User: The target is a DUF4296 domain-containing protein from Flammeovirga: MKRILNVLALGLILVSCAPKQQAEAPADLLSKDIVINVLIDLYKAEATVSTQHLPKDEAMNAYIALQDNIYTKNNVDSAAFNKSYNFYLKNRVEEAAEIQKTVVERLKEEKEELSKNQTNNGLIEE

The starting antibody Fv, with heavy (HC) and light (LC) chains each numbered sequentially: VH: QVQLQESGPGLVKPSQTLSLTCSFSGFSLWEFSQAVGWIRQPSGKGLEWLAHIQSEVLKQYNPSLKSRLTISKDTSKNQVSLKITSVTAADTAVYFCAHMIRRENYFDYWGQGTLVTVSS VL: DIQMTQSTSSLSASVGDRVTITCRASQSISGSLNWYQQKPGKAVKLLIYYASSLQSGVPSRFSGSGSGTDYTLTISSLQQEDFATYFCQQDYYYPFTFGQGTKLEIK

Predicted complex (target, then binder):
Amino acid sequence: MKRILNVLALGLILVSCAPKQQAEAPADLLSKDIVINVLIDLYKAEATVSTQHLPKDEAMNAYIALQDNIYTKNNVDSAAFNKSYNFYLKNRVEEAAEIQKTVVERLKEEKEELSKNQTNNGLIEE
Amino acid sequence: QVQLQESGPGLVKPSQTLSLTCSFSGFSLWEFSQAVGWIRQPSGKGLEWLAHIQSEVLKQYNPSLKSRLTISKDTSKNQVSLKITSVTAADTAVYFCAHMIRRENYFDYWGQGTLVTVSS
Amino acid sequence: DIQMTQSTSSLSASVGDRVTITCRASQSISGSLNWYQQKPGKAVKLLIYYASSLQSGVPSRFSGSGSGTDYTLTISSLQQEDFATYFCQQDYYYPFTFGQGTKLEIK
């Protein structure tokens, strides 16, 4: 069943109590690089919608459309992405930290490049 | 069982920077949809939304205060901070932090608030 | 900015009364209206979101209704613990804004 997260890919499943065991990675685990690229696109989509000053329902619809394009572009579906990112968060804490650090660094670099253009779809405050 | 708690200086002199910390449990800001917001209430007045943060690159500020506000997070400590520069007596208020799921946008869990007085 | 108006700043009532608190938005907010309860020294509590959805753990005597610009919070049979200040808030459009509050006092 396809999970429909209201505007956000990760809002549905938080497996709260992973054992301290080294959980075996699922065979279909997405690589860190793929997870990073999807996260970057999701943050950019959220930032783009947030700067458009849209009403709540229009903002949600715009984000869902961008989200669908992101999954298609990266050749993944939302369930595969959510499963993989949740696995890193619960079972590979150091890798999860690397993912987030890389995402933030690349988004800041893209924000700096975009600030030189007329349309500044900020990934940071408006 | 989401819980949030504010901490702040109690008393700040005019023109100084007010620094506030929100410590929370029951969620993590590495989860994409999770956010923390700041709301204040001056004595005898209503509530005013100040800012919220989802990540260091996804922040929103109340436009009326944006030039004086800085929101940041330390996800490993489950903390969010807010700084307000150049404070005046108008910044005297109870300050709340609260949990929000992005795109749902209502504040479902709040801290108890911390009073900050700006006085000579 | 969307201004939220609670025209009654203070309301007196007795235990057992049916109480209605009103909130008006300066433009249509399509049901994106939340209600909060505030008591001195306590965390603010969400009661109602999206105009009429009851937050988990909130007693069923609380209900919300309205559309467009006009919204109400109803307490069907007032209890002692319901004496508090009630705020509406819109989350339809930035910045998020609150009504000034309605204080519900013992008659």
């Amino acid at each position: 069943m396809k999970r429909i997260l209201n505007v956000l890919a990760l809002g549905l499943i938080l497996v709260s109590c992973a054992p301290k065991q080294q959980a075996e990675a699922p065979a279909d685990l997405l690589s860190k690089d793929i997870v990073i690229n999807v996260l970057i696109d999701l943050y950019k989509a959220e930032a783009t919608v947030s700067t458009q000053h849209l009403p709540k329902d229009e903002a949600m619809n715009a984000y869902i459309a961008l989200q669908d394009n992101i999954y298609t572009k990266n050749n993944v579906d939302s369930a595969a992405f959510n499963k993989s990112y949740n696995f890193y968060l619960k079972n590979r804490v150091e890798e999860a930290a690397e993912i987030q650090k890389t995402v933030v660094e690349r988004l800041k670099e893209e924000k700096e490049e975009l600030s030189k253009n007329q349309t500044n779809n900020g990934l940071i405050e408006e | 069982q989401v819980q949030l708690q504010e901490s702040g200086p109690g008393l700040v002199k005019p023109s100084q920077t007010l620094s506030l910390t929100c410590s929370f449990s029951g969620f993590s800001l590495w989860e994409f949809s999770q956010a923390v917001g700041w709301i204040r209430q001056p004595s005898g007045k209503g509530l005013e939304w100040l800012a919220h943060i989802q990540s260091e690159v996804l922040k929103q500020y109340n436009p009326s205060l944006k030039s004086r506000l800085t929101i940041s997070k330390d996800t490993s400590k489950n903390q969010v901070s807010l700084k307000i520069t150049s404070v005046t007596a108008a910044d005297t208020a109870v300050y709340f932090c609260a949990h929000m799921i992005r795109r749902e946008n209502y504040f479902d869990y709040w801290g108890q608030g911390t009073l900050v007085t700006v006085s000579s | 900015d969307i201004q939220m108006t609670q025209s009654t700043s203070s309301l007196s009532a007795s235990v057992g009364d049916r109480v209605t608190i009103t909130c008006r938005a300066s433009q249509s907010i399509s049901g994106s209206l939340n209600w909060y309860q505030q008591k001195p020294g306590k965390a603010v509590k969400l009661l109602i979101y999206y105009a009429s959805s009851l937050q988990s753990g909130v007693p069923s005597r609380f209900s919300g209704s309205g559309s467009g610009t006009d919204y109400t919070l109803t307490i069907s049979s007032l209890q002692q613990e319901d004496f508090a200040t009630y705020f509406c808030q819109q989350d339809y459009y930035y910045p998020f804004t609150f009504g000034q509050g309605t204080k519900l006092e013992i008659k």

All structures and binding changes here are computed predictions, unconfirmed by measurement.

How does combining HC Leu58→Tyr and HC Arg103→Gly alter the interaction?

Model: The predicted interaction is greatly diminished. Beforehand, HC Leu58 rests against target Tyr43, Glu46 and Ala47, and HC Arg103 forms a salt bridge with that glutamate. The variant has no reliable pose, so crowding by tyrosine and loss of the charge pair are only possible causes.

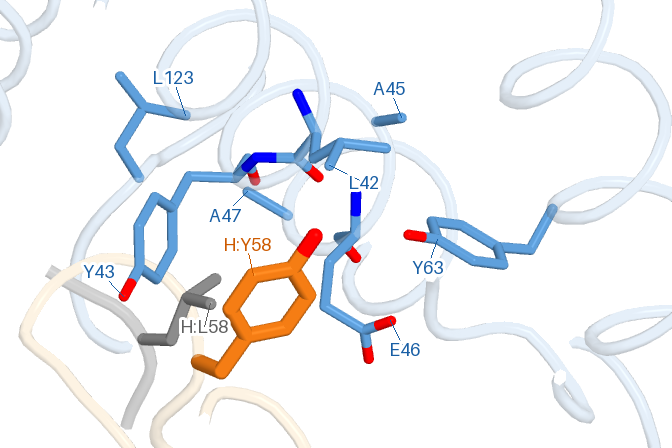
HC Leu58→Tyr overlaid on the earlier pose, with the old side chain gray, the new one orange and target residues, including Tyr43, Glu46 and Ala47, blue. These views use one predicted model apiece and draw its polar contacts as dashes; a bond that most other predictions lack is treated as absent in the text.

User: Is complex formation favoured by HC Val57→Gln with LC Tyr92→His?

Model: It is predicted to be disfavoured. HC Gln57 keeps valine's contact with target Leu107 but loses Ile124, while LC His92 preserves tyrosine's contacts. The pose shifts, breaking the HC Arg103 salt bridge and separating LC Tyr93 from target His53.

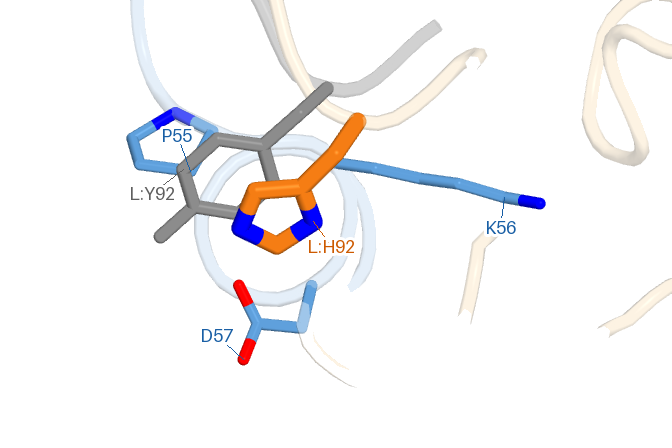
LC Tyr92→His beside target Pro55, Lys56 and Asp57.

User: How is binding affected by HC Trp30→Leu with HC Arg103→Phe?

Model: Positively, in the prediction, making this the best design so far. HC Phe103 trades the salt bridge for packing against target Glu46, Ala59, Met60 and Tyr63, a largely nonpolar patch that plausibly suits a ring. HC Leu30 loses target Ala97 but adds a backbone hydrogen bond to Gln100, and HC Gln54 now bonds to target Glu46. Neither change can be credited alone.

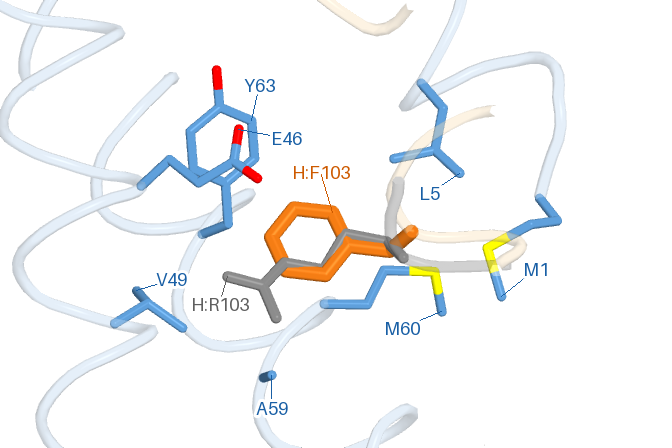
HC Arg103→Phe among target Glu46, Ala59, Met60 and Tyr63.

User: Which binds more tightly, that design or a variant adding HC Phe32→Leu and HC Phe103→Tyr?

Model: The variant is expected to, and both changes carry forward. HC Tyr103 keeps the same packing partners, whereas HC Leu32 gives up target Leu42 and Tyr63 and only grazes Tyr43. LC Ser32 gains a hydrogen bond to target Lys56, but the contacts do not clearly explain the improvement.

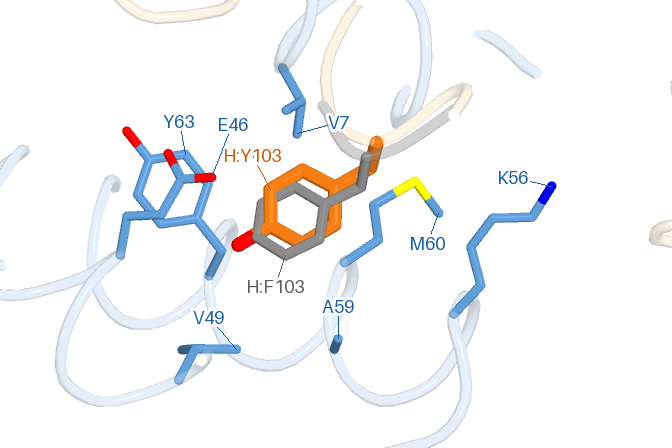
HC Phe103→Tyr among target Glu46, Ala59, Met60 and Tyr63.

User: What is the net effect of HC Glu104→Tyr with LC Asp91→Glu?

Model: A large loss in predicted binding, with no dependable pose. Both original residues hold target Lys56, HC Glu104 through a backbone hydrogen bond and LC Asp91 through a salt bridge. Larger side chains may disrupt that arrangement.

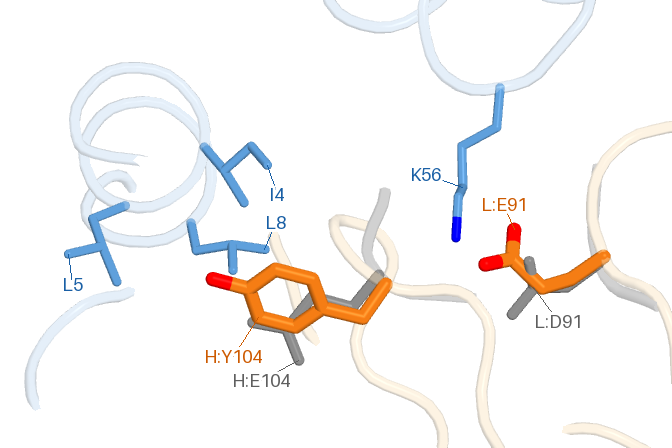
HC Glu104→Tyr and LC Asp91→Glu overlaid on the earlier pose near target Leu5, Leu8 and Lys56.

User: How does HC Glu31→Ile with HC Leu58→Lys rank against the best design so far?

Model: Far below it in predicted binding, and the pose is uncertain. HC Glu31 only brushes target Leu89, whereas HC Leu58 lies against the target helix carrying Tyr43 and Ala47. Burying a charge there could be costly, though that change is not isolated.

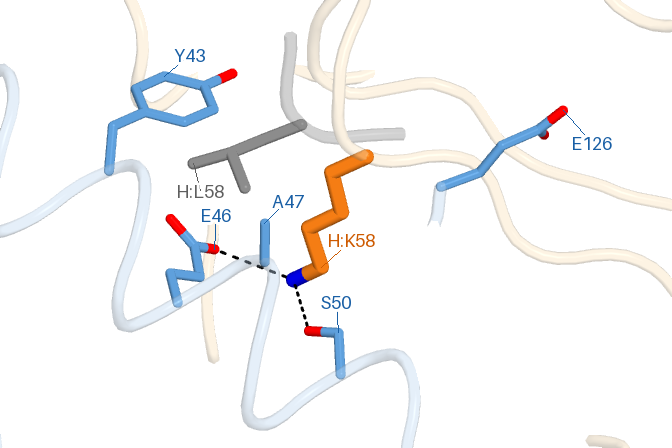
HC Leu58→Lys near target Tyr43, Glu46 and Ala47.

User: How does HC Ile101→Leu alone alter the interaction?

Model: The modelled interaction is sharply diminished, and no convincing complex emerges. HC Ile101 has no lasting target contact, so contacts do not explain this. Its branching close to the backbone may help shape the third HC binding loop.

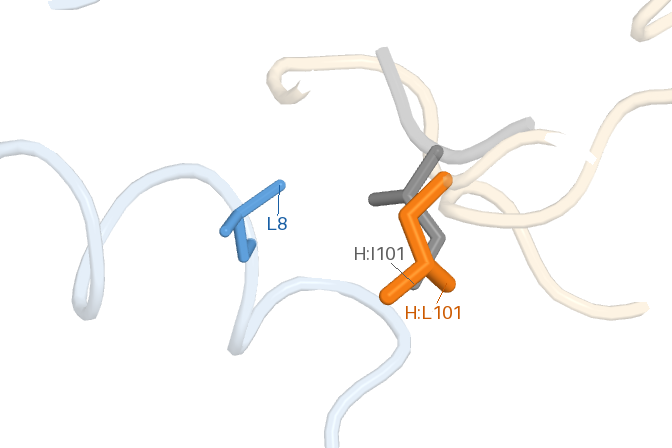
HC Ile101→Leu overlaid on the earlier pose near target Leu8.

User: Do HC Leu30→Phe and HC Gln60→Asn favour or disfavour the complex?

Model: Neither; predicted formation is about the same, so they are not kept. HC Phe30 retains the backbone hydrogen bond to target Tyr85 and most of the packing, losing Ala96. HC Asn60 gives up only a marginal contact with target Ser50.

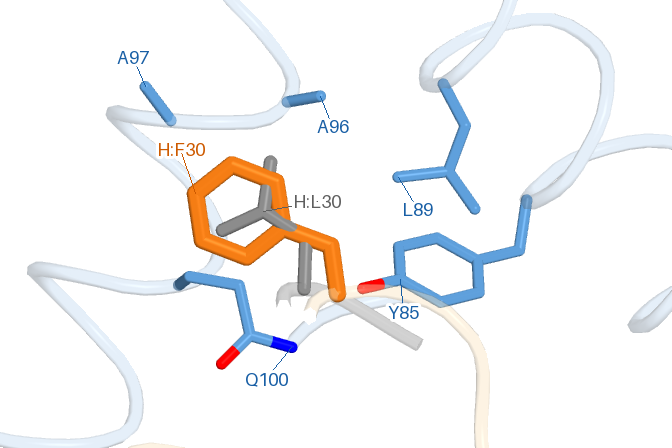
HC Leu30→Phe beside target Tyr85, Leu89, Ala96, Ala97 and Gln100.

User: How is binding affected by HC Leu58→Ile?

Model: Hardly at all, by the prediction, and leucine stays. Isoleucine still meets target Tyr43 and Glu46 but loses Ala47, while HC Leu32 picks up target Phe81. A similarly sized hydrophobic side chain seems sufficient here.

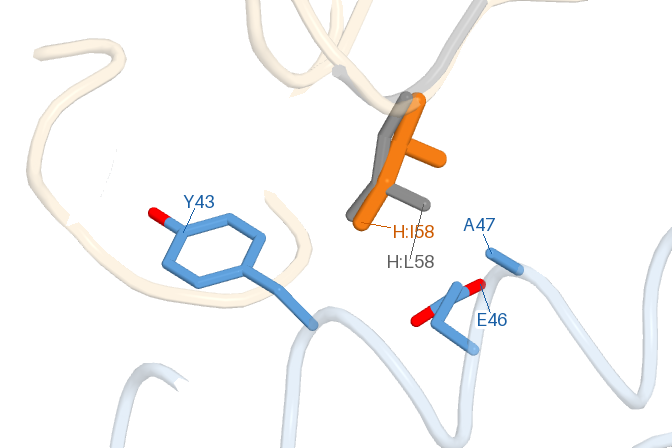
HC Leu58→Ile beside target Tyr43, Glu46 and Ala47.

User: Which binds more tightly, HC Phe27→Trp with HC Glu104→Ile, or the best design so far?

Model: The best design so far, by a wide predicted margin. The variant cannot be placed reliably. HC Phe27 has no stable target contact and HC Glu104 bonds to target Lys56, so either altered loop packing or removal of the acid could be responsible.

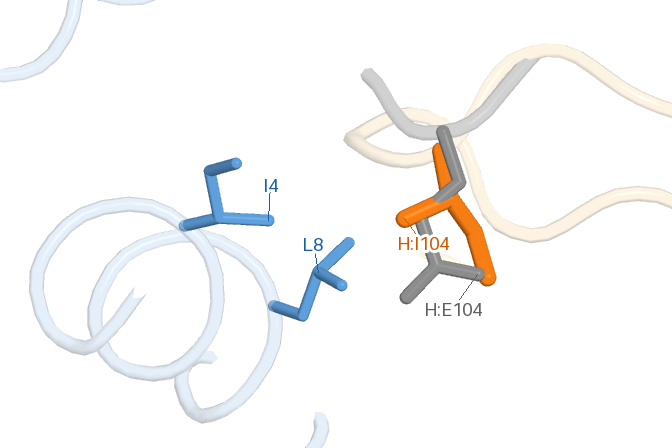
HC Glu104→Ile overlaid on the earlier pose near target Ile4 and Leu8.

User: What is the net effect of HC Gln34→Leu with HC Glu104→Val?

Model: A large computed loss, again without a trustworthy pose. HC Gln34 makes no consistent target contact, so suspicion falls on removing the acid near target Lys56, although this pair cannot separate the two effects.

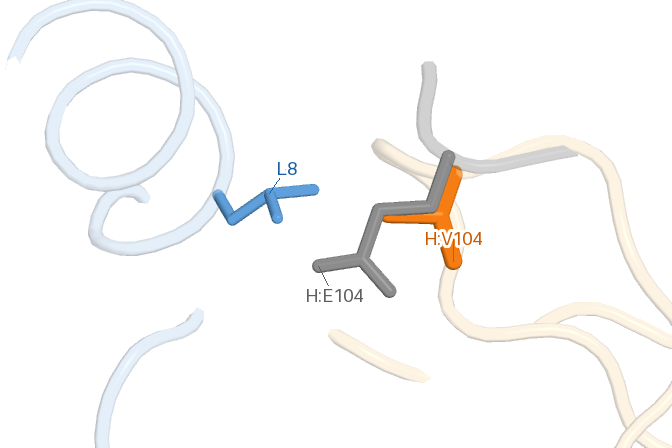
HC Glu104→Val overlaid on the earlier pose near target Leu8.

User: Where does HC Glu104→Asp with LC Tyr50→Gln rank?

Model: About level with the best design so far in predicted binding, so neither is adopted. Although the pose moves, HC Asp104 keeps the backbone hydrogen bond to target Lys56, and LC Gln50 loses only a faint contact with that lysine. Retaining the negative charge may be what makes aspartate acceptable.

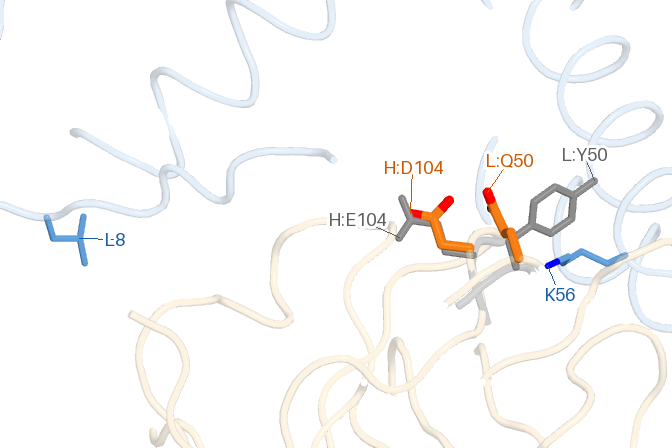
HC Glu104→Asp and LC Tyr50→Gln near target Leu8 and Lys56.

User: How does HC Ser33→Phe alter the interaction?

Model: The predicted interaction is enhanced, and the change carries forward. Serine has no regular target partner, whereas phenylalanine reaches target Leu8, Glu46 and Tyr63, probably filling unused space between helices. LC Tyr93 also gains packing and a hydrogen bond with target His53, while LC Ser32 loses its bond to target Lys56.

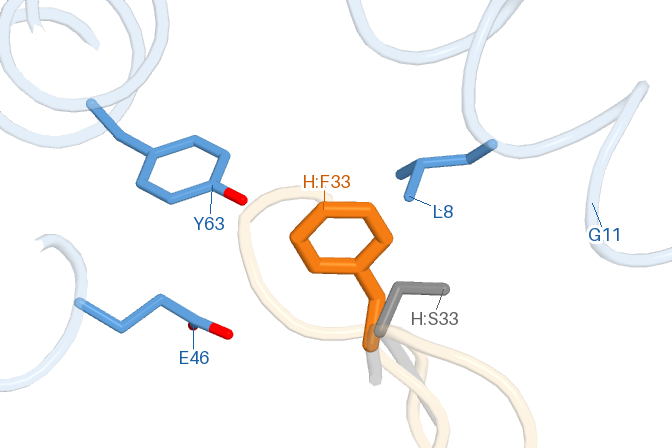
HC Ser33→Phe among target Leu8, Gly11, Glu46 and Tyr63.

User: Is complex formation favoured by HC Glu104→Trp with LC Asp91→Trp?

Model: It is strongly disfavoured in the prediction, with no settled pose. Both acids engage target Lys56, and HC Glu104 now also touches target Leu5. Two bulky rings remove the charges and probably overfill the site.

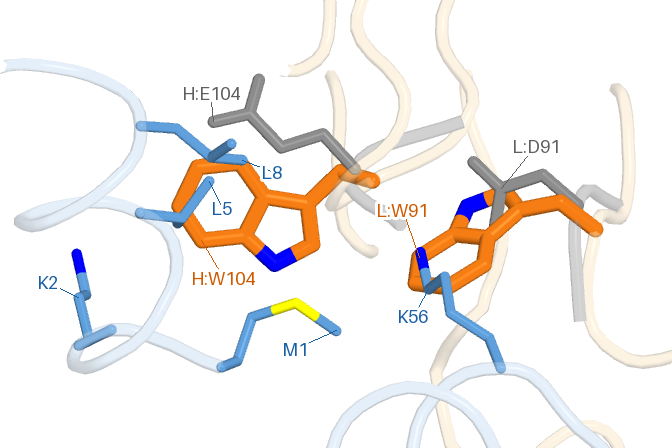
HC Glu104→Trp and LC Asp91→Trp overlaid on the earlier pose near target Leu5, Leu8 and Lys56.

User: How is binding affected by HC Glu104→Val alone?

Model: Very negatively, as modelled; this change by itself leaves no credible pose. The original hydrogen bond to target Lys56 is a backbone one, yet the side chain evidently matters, perhaps through its charge or its influence on loop shape.

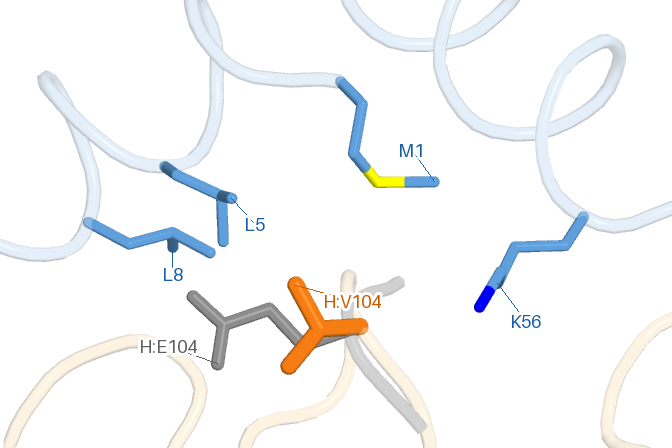
HC Glu104→Val overlaid on the earlier pose near target Leu5, Leu8 and Lys56.

User: Compare HC Tyr61→Phe plus LC Tyr92→Arg with the best design so far. Which binds more tightly?

Model: Neither; the predictions look equivalent, and the changes are not kept. LC Arg92 preserves the contacts with target Pro55 and Lys56 and adds a salt bridge to Asp57. However, LC Tyr93 loses target His53 and Leu54, possibly cancelling that gain. HC position 61 has no steady contact either way.

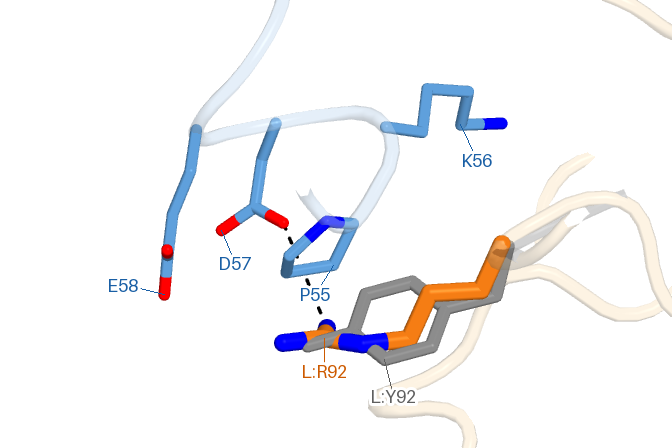
LC Tyr92→Arg beside target Pro55, Lys56 and Asp57.

User: How should HC Tyr61→Asp with HC Ile101→Met be ranked?

Model: Far below the best design so far in predicted binding. HC Met101 loses isoleucine's light touch on target Leu12, and HC position 61 still lacks a partner. The damage looks indirect: target Glu46 loses packing from HC Phe33 and a hydrogen bond from HC Tyr103, despite gaining a salt bridge with HC Arg102. LC Tyr93 also loses its bond to target His53.

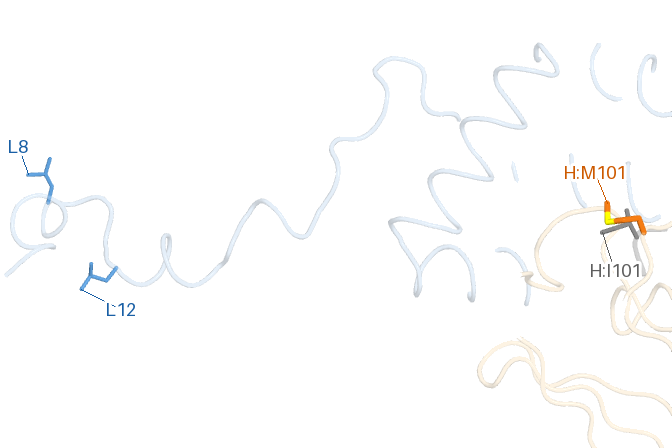
HC Ile101→Met near target Leu8 and Leu12.

User: Which design is best overall, and what does this target want from a binder?

Model: The best carries HC Trp30→Leu, Phe32→Leu, Ser33→Phe and Arg103→Tyr, and is predicted to bind far better than the start: VH: QVQLQESGPGLVKPSQTLSLTCSFSGFSLLELFQAVGWIRQPSGKGLEWLAHIQSEVLKQYNPSLKSRLTISKDTSKNQVSLKITSVTAADTAVYFCAHMIRYENYFDYWGQGTLVTVSS VL: DIQMTQSTSSLSASVGDRVTITCRASQSISGSLNWYQQKPGKAVKLLIYYASSLQSGVPSRFSGSGSGTDYTLTISSLQQEDFATYFCQQDYYYPFTFGQGTKLEIK

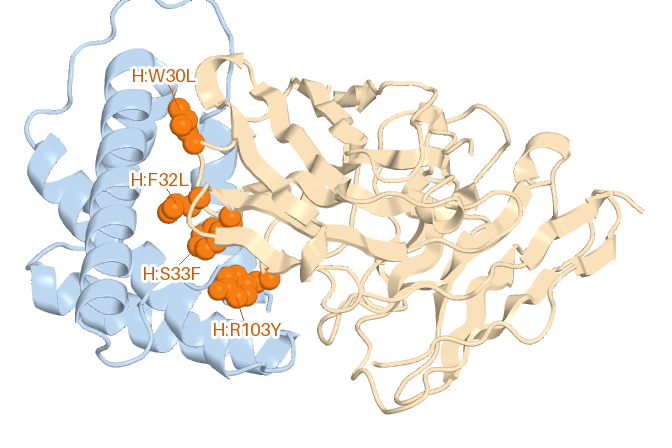
The whole final complex, with the target pale blue, the binder pale orange and side chains differing from the start as orange spheres.

The predictions favour aromatic rings at HC 33 and 103 around target Glu46 and Tyr63, with HC Gln54 and Tyr103 hydrogen-bonding to that glutamate. Hydrophobic side chains cover the neighbouring helices: leucine or phenylalanine at HC 30, leucine at HC 32, valine at HC 57, and leucine or isoleucine at HC 58.

Around target Lys56, they favour glutamate or aspartate at HC 104, a salt bridge from LC Asp91 and packing from HC Asn105. LC 92 bonds through its backbone and allows some variation, while LC Tyr93 holds the target loop from His53 to Pro55.

The clearest things to avoid are valine at HC 104 and even the conservative leucine at HC 101. Paired changes also argue, less directly, against other hydrophobic residues at HC 104, larger residues at LC 91, and tyrosine or lysine at HC 58.